# Substitutions in a minibinder against Ferrovibrio GemA

The starting design was a helical minibinder of 71 residues, and the modelling could not place it on its target with any confidence. That target was the regulatory protein GemA from Ferrovibrio, of which the sequence used may be a single domain. All structures and changes in binding described here were computed, and none was measured.

Target sequence: MAADRKKLIAAIHVAKNKKGISEDDYRAMLRNEFQVASSTDLAVPQLGALLTRINGGKRFREASGKAYVRKIFAVWGEMCRQGIPDSRNRTALLAFVKRMTNKDDPEWLTPAEGNRVIEALKDWQERALAKQAEATNAAAS

Starting binder: SPRFLRLFPGEDEAYEFIGDFLSRLKREMGVEQFTFEEFERYFDIVERLADRADSMEEFERYLERLVERAR

A model of the two together, with the target as the first chain:
């Protein structure tokens, strides 16, 4: 027996909640990638594809369509070049984002959450640069 | 449309609510992820509770009892 359409819709929402996908991002996904306003407009194979899309999720594609996501990676990259985090490892950035927002993937941050992460990274960067400057001044004394 | 849909403004809202509740139930049971069979079983239970309920308040009371038994 084919999977029940209503159960697939519910499973999609279990997956959406697990991934922390905002309602706005979910609606945008339906409109942009599936050309529907509601998951109830999808046929069963399309519902399966949607569930797979959410479970597979985007994992730091070369470029995000969201400016604040791009900015998060840009600030992190700058901090790494300054020697501030111990590693350029993507896992460390993802852990920071998870702690701040309870979301595994920066792609699913709301603009407000994204700006909060950016400000937290910039605050960290400022404190670290101040420590580096202090150490340099002490050594010169 | 099923009787339980009368408790919701539309079909999307009803199935979205059930998905949200099952996410909560999973957490309360200490389960990282349901099997598909477990998911279908709890979905059917929730749908039956909604069909029995005369109001959203009564439905929510049934759901809270289910969570309490799962703990």
């Amino acid at each position: 027996m084919a999977a029940d359409r209503k159960k697939l819709i519910a499973a999609i929402h279990v997956a959406k909640n697990k991934k922390g996908i905002s309602e706005d991002d979910y609606r945008a996904m339906l409109r942009n990638e599936f050309q529907v306003a509601s998951s109830t407009d999808l046929a069963v194979p399309q519902l399966g594809a949607l569930l797979t899309r959410i479970n597979g999720g985007k994992r730091f594609r070369e470029a995000s369509g969201k400016a604040y996501v791009r900015k998060i990676f840009a600030v992190w990259g700058e901090m790494c070049r300054q020697g501030i985090p111990d590693s350029r490892n993507r896992t460390a950035l993802l852990a920071f984002v998870k702690r701040m927002t309870n979301k595994d993937d920066p792609e699913w941050l709301t603009p407000a959450e994204g700006n909060r992460v950016i400000e937290a990274l910039k605050d960290w960067q400022e404190r670290a640069l101040a420590k580096q400057a202090e150490a340099t001044n002490a050594a010169a004394s | 449309s099923p009787r339980f849909l009368r408790l919701f403004p539309g079909e999307d809202e009803a199935y979205e609510f059930i998905g949200d509740f099952l996410s909560r139930l999973k957490r309360e049971m200490g389960v990282e992820q349901f099997t598909f069979e477990e998911f279908e079983r709890y979905f059917d239970i929730v749908e039956r509770l909604a069909d029995r309920a005369d109001s959203m308040e009564e439905f929510e009371r049934y759901l809270e009892r289910l969570v309490e038994r799962a703990r």

Each design was compared with the parent sequence, meaning the best one found up to that point. Substitutions always refer to the binder.

## 1. F34→Y

F34→Y was a probable improvement in binding. The binder now had a credible position on the target, with the backbone of loop residue Y34 hydrogen-bonded to the backbone of target R61. That bond did not involve the added hydroxyl, so tyrosine may have helped indirectly, by settling the loop. This design became the parent sequence.

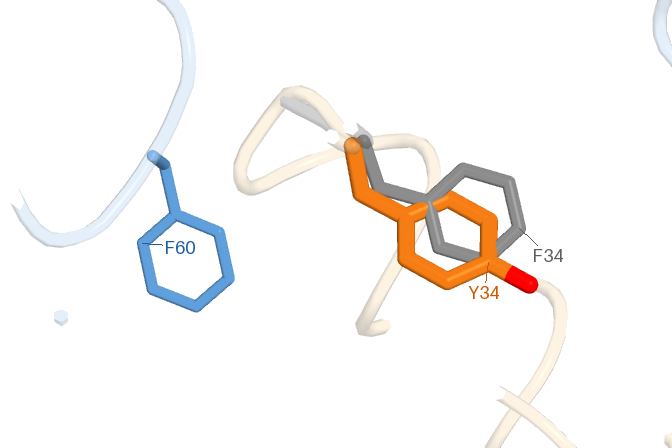
F34→Y near target F60, with the old binder laid onto the new pose, the old side chain in gray, the new one in orange and the target in blue. These views use one predicted model apiece and draw its polar contacts as dashes; only those that persist from model to model count as bonds in the text.

## 2. E32→N + F43→L

Versus the parent sequence, the E32→N + F43→L variant was probably the weaker binder. In the loop, E32 had made a hydrogen bond to target K18 through its backbone, whereas N32 only grazed that lysine. On helix 3, F43 had rested against target K6, K7 and A10, and the smaller leucine reached only K7.

The binder also moved, bringing its E16 against target I9 but costing its Q33 the contacts with target R59, F60 and R61. Either substitution could have been responsible, and neither was kept.

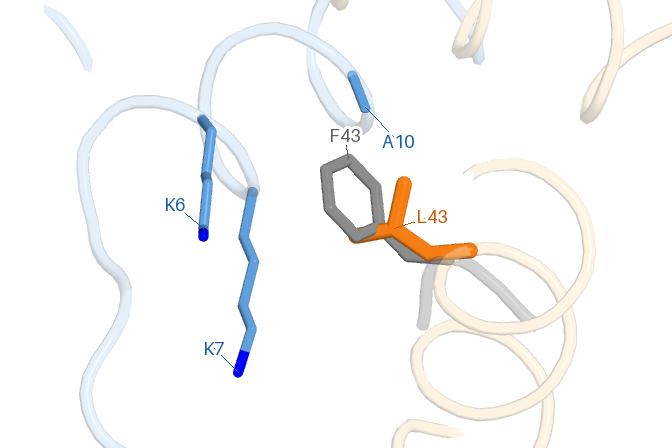
F43→L with target K6, K7 and A10.

## 3. T35→S

The T35→S form was predicted to grip the target less tightly. Loop residue T35 had leaned on target R61, while serine, which lacks threonine's methyl group, made no lasting contact. The binder shifted, and its Q33 again came away from target R59, F60 and R61. The branched side chain may have helped hold this loop in place, and threonine was retained.

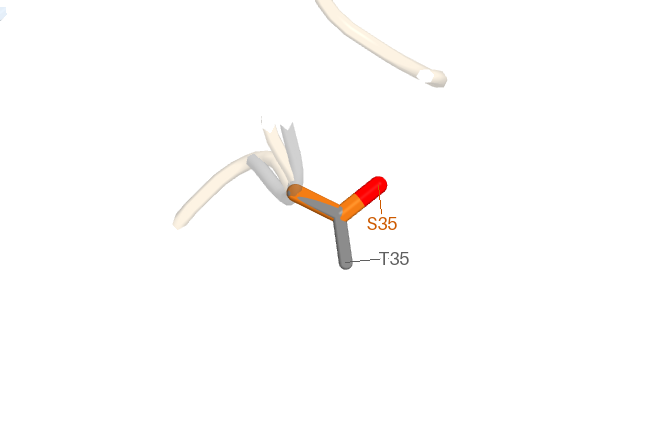
T35→S, with the old binder laid onto the new pose and no target residue close enough to draw.

## 4. G10→S

G10→S had no net effect on predicted binding. Neither glycine nor serine at this loop position made a persistent contact with the target, and the loop apparently tolerated a small side chain. The parent sequence was unchanged.

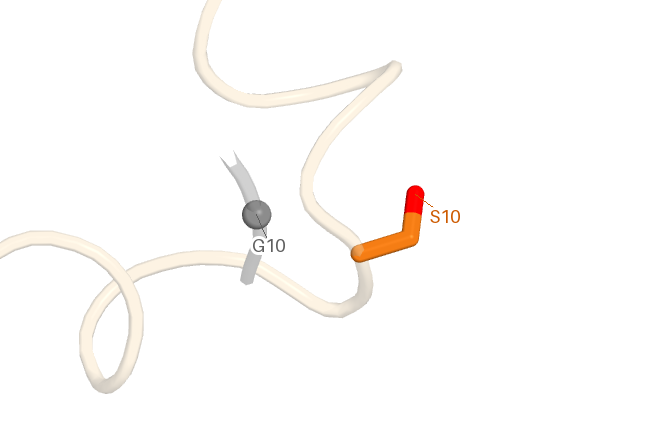
G10→S, with no target residue near enough to be shown.

## 5. F39→K

F39→K was a probable impairment, and a large one. From helix 3, F39 had lain against target K7, A10, A11 and F60, and with lysine the binder could no longer be placed reliably. Alanine methyl groups and an aromatic ring offer a largely nonpolar surface, which probably suited phenylalanine far better than a positive charge beside target K7. The substitution was discarded.

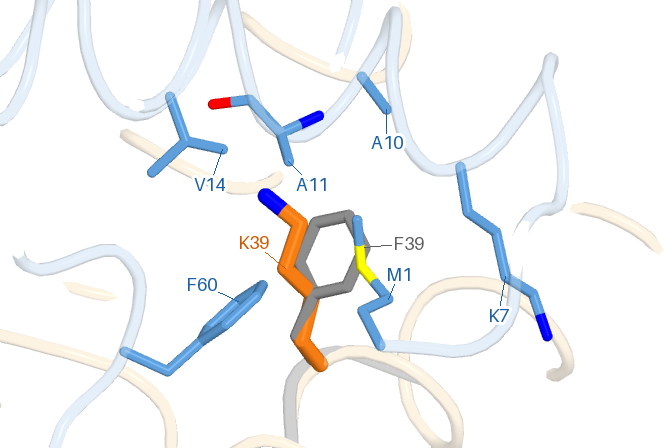
F39→K laid onto the earlier design's pose, among target M1, K7, A10, A11, V14 and F60.

## 6. A70→P

Against the parent sequence, the A70→P variant was probably the weaker binder. A70, near the end of helix 4, had only brushed target N89, and proline had no consistent contact. So marginal a loss explains little. Proline lacks the backbone NH that a helix uses for hydrogen bonding and may have disturbed the last turn. Alanine stayed.

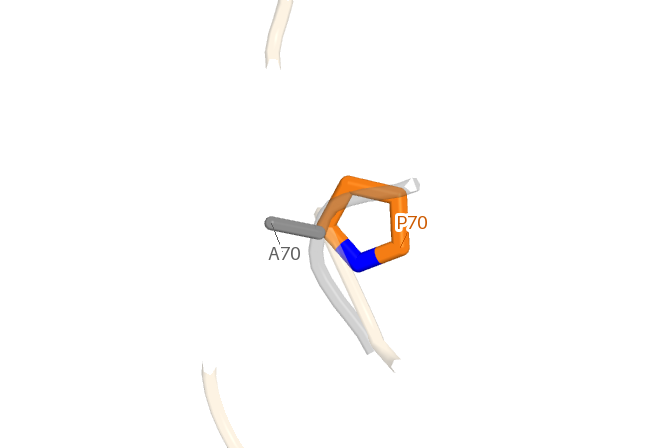
A70→P, with the old binder laid onto the new pose and no target residue within drawing range.

## 7. F39→Y + E40→G

The F39→Y + E40→G form was predicted to hold the target far less tightly. In the parent, F39 had covered target K7, A10, A11 and F60, while E40 lay along K7 and formed a salt bridge with it. The variant had no dependable placement. Tyrosine may have pushed a hydroxyl into a nonpolar patch, while glycine removed the acid and could have loosened helix 3. These effects could not be separated, and the pair was dropped.

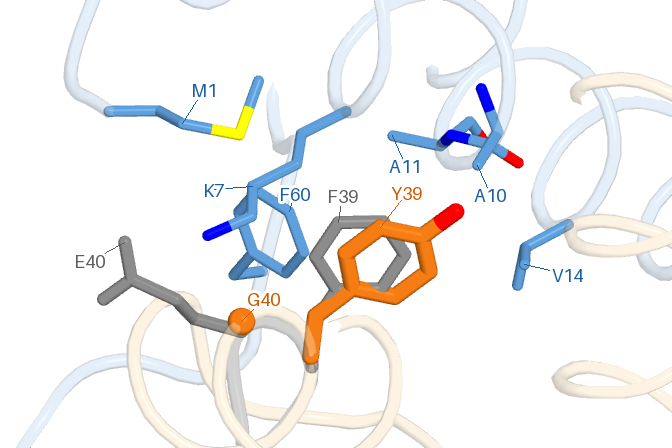
F39→Y + E40→G laid onto the earlier design's pose, with target M1, K7, A10, A11, V14 and F60.

## 8. L7→G + V31→I

L7→G + V31→I enhanced predicted binding. Position 7, in helix 1, did not engage the target with either residue. In the loop, V31 had sat against target R90, which isoleucine only skimmed, and binder E32 lost its backbone hydrogen bond to target K18. The contacts therefore did not explain the gain, which could not be assigned to either substitution. Both entered the parent sequence.

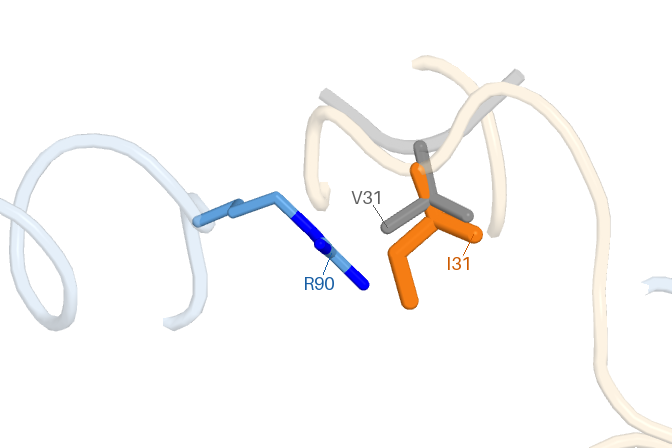
V31→I beside target R90, with the old binder laid onto the new pose.

## 9. G10→S

G10→S, made on the updated parent sequence, was a probable wash for binding. As before, the loop position stayed clear of the target with either residue. The substitution was not adopted from this design.

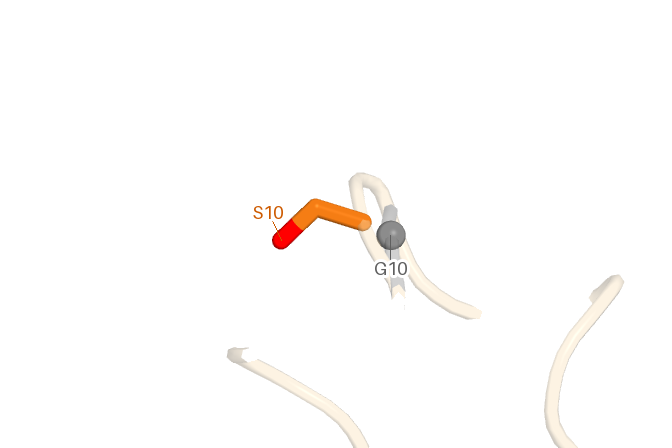
G10→S, with no target residue close enough to appear.

## 10. G10→S + R24→Y + F36→D

Compared with the parent sequence, the G10→S + R24→Y + F36→D variant was probably the stronger binder. Loop position 10 and helix 2 position 24 had no stable contact before or after. On helix 3, F36 had rested on target F60, whereas D36 lightly touched target M1. The binder moved, so that its F39 gained contact with M1 and its Q33 left target R59, F60 and R61.

Losing the aromatic contact with F60 may have let the binder settle toward the target's N-terminus. G10→S alone had been neutral, which pointed toward the other substitutions without distinguishing between them. All three were carried forward.

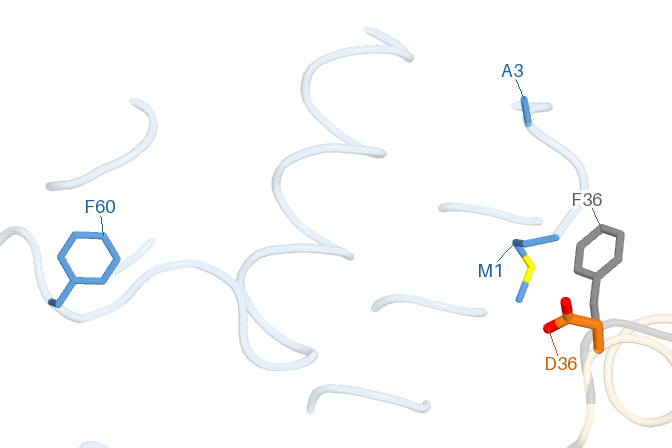
F36→D with target M1, A3 and F60.

## 11. D20→E + Q33→Y + S55→N

The D20→E + Q33→Y + S55→N form was expected to grip the target much less tightly. On helix 2, D20 had hydrogen-bonded to target H13 and N17, and glutamate kept only the bond to N17. Loop residue Y33 made fuller contact with target K18 than glutamine had, while loop position 55 remained off the interface.

Binder E11 also came against target K6, and binder S23 gained a hydrogen bond to target N17, but these additions did not compensate. The longer acid may have fitted poorly between H13 and N17, although it was not tested alone. None of the three was kept.

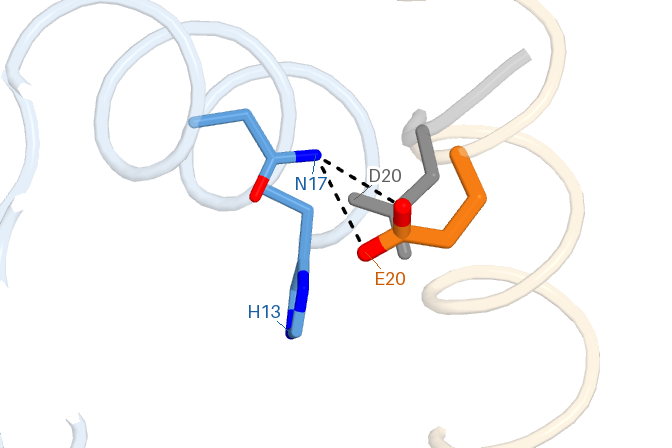
D20→E with target H13 and N17, the old binder laid onto the new pose.

## 12. E32→K

E32→K brought a large impairment in predicted binding. Both side chains at this loop position only grazed target K18, so direct contact did not account for the difference. Charge acts at a distance, however, and the swap may have turned attraction to K18 into repulsion. That would also fit design 2, where this acid was neutralized alongside another substitution. Glutamate was retained.

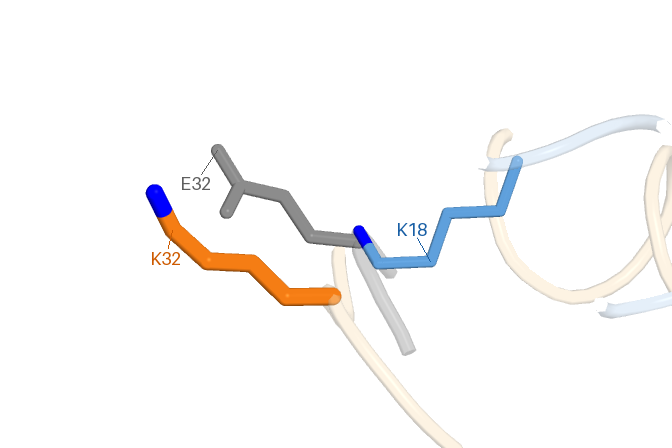
E32→K next to target K18.

## 13. F39→V

F39→V was a probable severe setback for binding. In the current parent, F39 lay against target M1, A10 and A11, and with valine no convincing complex emerged. Valine is nonpolar but short, and it is less at home in a helix. Together with the lysine result, this suggested that the position needed both bulk and nonpolar character. F39 stayed.

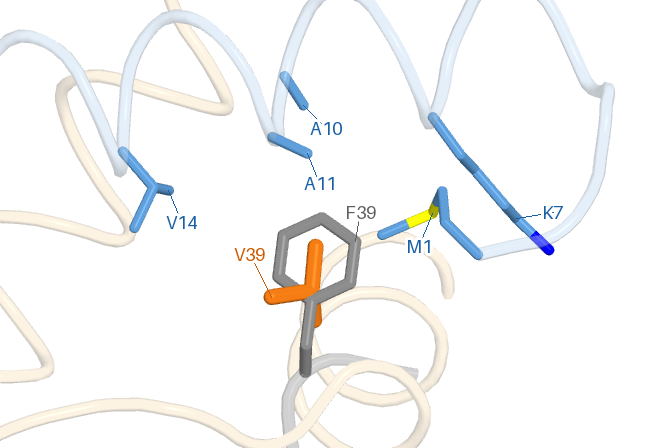
F39→V among target M1, K7, A10, A11 and V14.

## 14. E11→R + E16→D + F39→D

Versus the parent sequence, the E11→R + E16→D + F39→D variant was probably a far weaker binder. On helix 2, E11 had brushed target K6, and E16 had lain against target I9 and H13 while hydrogen-bonding to target S39. Binder F39 had covered target M1, A10 and A11. After the substitutions, the binder's position was uncertain.

Arginine brought a like charge near K6, D16 had a shorter reach, and D39 put an acid where a nonpolar ring had been. Earlier results at position 39 suggested that the last could have been enough, so little was learned about the others. All were discarded.

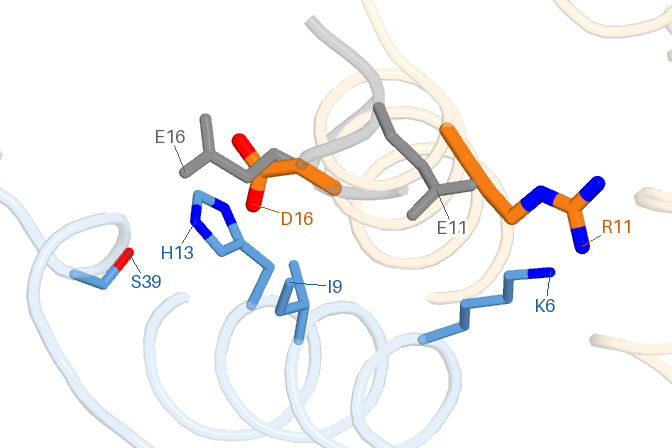
E16→D and E11→R laid onto the earlier design's pose, with target K6, I9, H13 and S39.

## 15. S23→M + E40→I

The S23→M + E40→I form was predicted to hold the target much more loosely. On helix 2, S23 had sat against target V14 and N17, and methionine extended that contact to K18. On helix 3, I40 still touched target K7 but could not form the salt bridge that E40 had made. Extra nonpolar contact apparently did not replace the charge pair, though methionine may also have crowded its site. Neither substitution was kept.

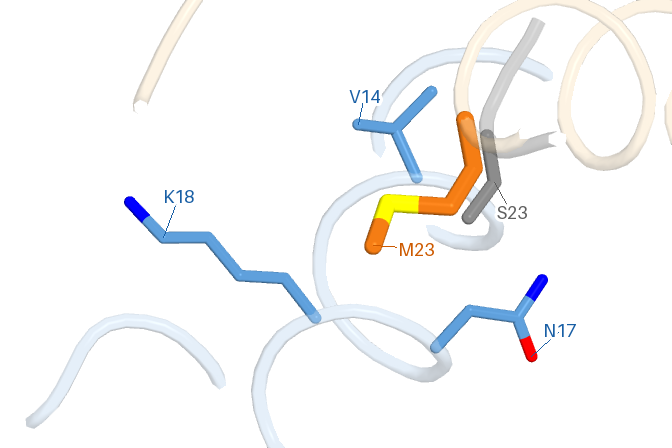
S23→M with target V14, N17 and K18.

## 16. S23→N

S23→N sharply impaired predicted binding. Serine had fitted against target V14 and N17, whereas the asparagine variant found no trustworthy position. Since asparagine is also polar, size was a plausible cause, consistent with the design that carried methionine here. The helices may approach too closely at this point for a larger side chain. Serine was retained.

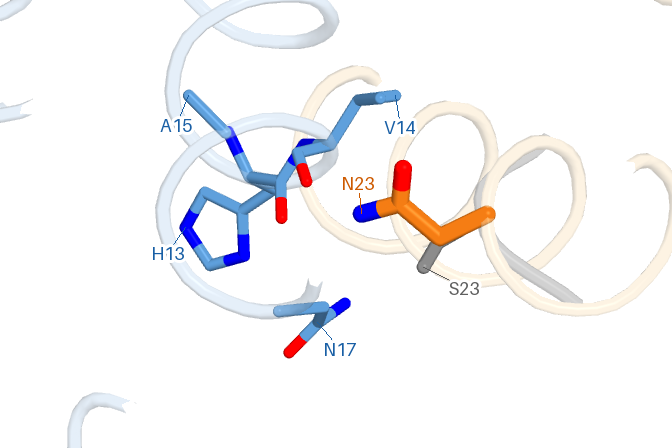
S23→N laid onto the earlier design's pose, with target H13, V14, A15 and N17.

## 17. K26→A

K26→A was a probable improvement in binding. K26, on helix 2, had only skimmed target V14, and alanine made no sustained contact, but nearby binder S23 gained a hydrogen bond to target N17. Removing a long, positive side chain may have let helix 2 sit more comfortably against this lysine-rich target helix. The substitution was kept.

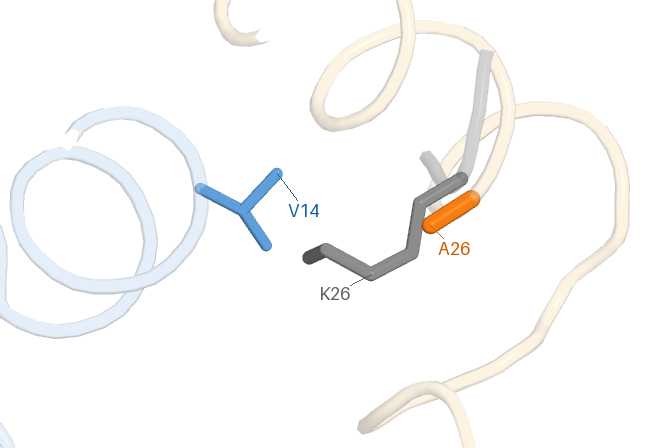
K26→A beside target V14.

## The resulting binder

Design 17 was the best overall, with a confidently modelled interface and far better predicted binding than the start. It carried L7→G + G10→S + R24→Y + K26→A + V31→I + F34→Y + F36→D. None of these positions was among the main final contacts, so their benefit was probably indirect.

Final sequence: SPRFLRGFPSEDEAYEFIGDFLSYLAREMGIEQYTDEEFERYFDIVERLADRADSMEEFERYLERLVERAR

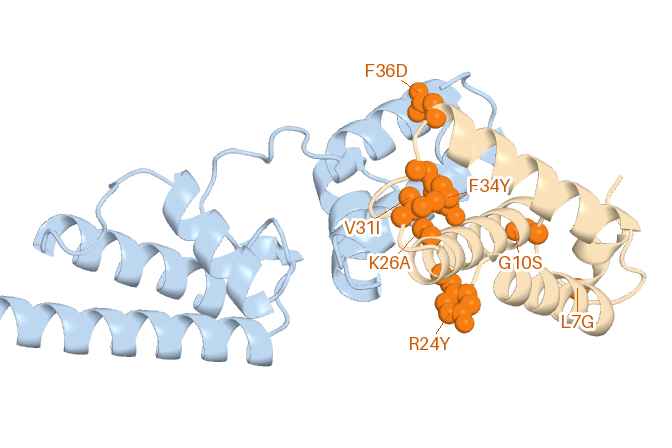
The whole final complex, with the target in pale blue, the binder in pale orange and the side chains that differ from the start as orange spheres.

## What the predictions favored on GemA

The predictions favored laying binder helices 2 and 3 against the target's N-terminal helix, from R5 to K18. Helix 3 supplied aromatic side chains, with F39 over target M1, A10 and A11, and F43 against target K6, K7 and A10. The evidence for a large nonpolar residue was strongest at position 39, where every design that replaced phenylalanine fared far worse.

Acids suited the target's basic residues. Binder D12 formed a salt bridge with target R5 while touching I9 and T40, binder E40 paired with target K7, and binder E32 was preferred to lysine near target K18. Binder Y15 lay against target K6 and I9, E16 against I9 and H13, and Q33 against K18, although their individual contributions were not isolated. Short polar side chains suited the middle of helix 2, where D20 hydrogen-bonded to target H13 and N17, and S23 to N17.

The predictions argued against a small or charged residue at binder position 39, a larger one at 23, lysine at 26 or 32, serine at 35 and proline at 70. With less certainty, because these substitutions came in combinations, they also argued against lengthening D20, removing the charge of E40 or shrinking F43.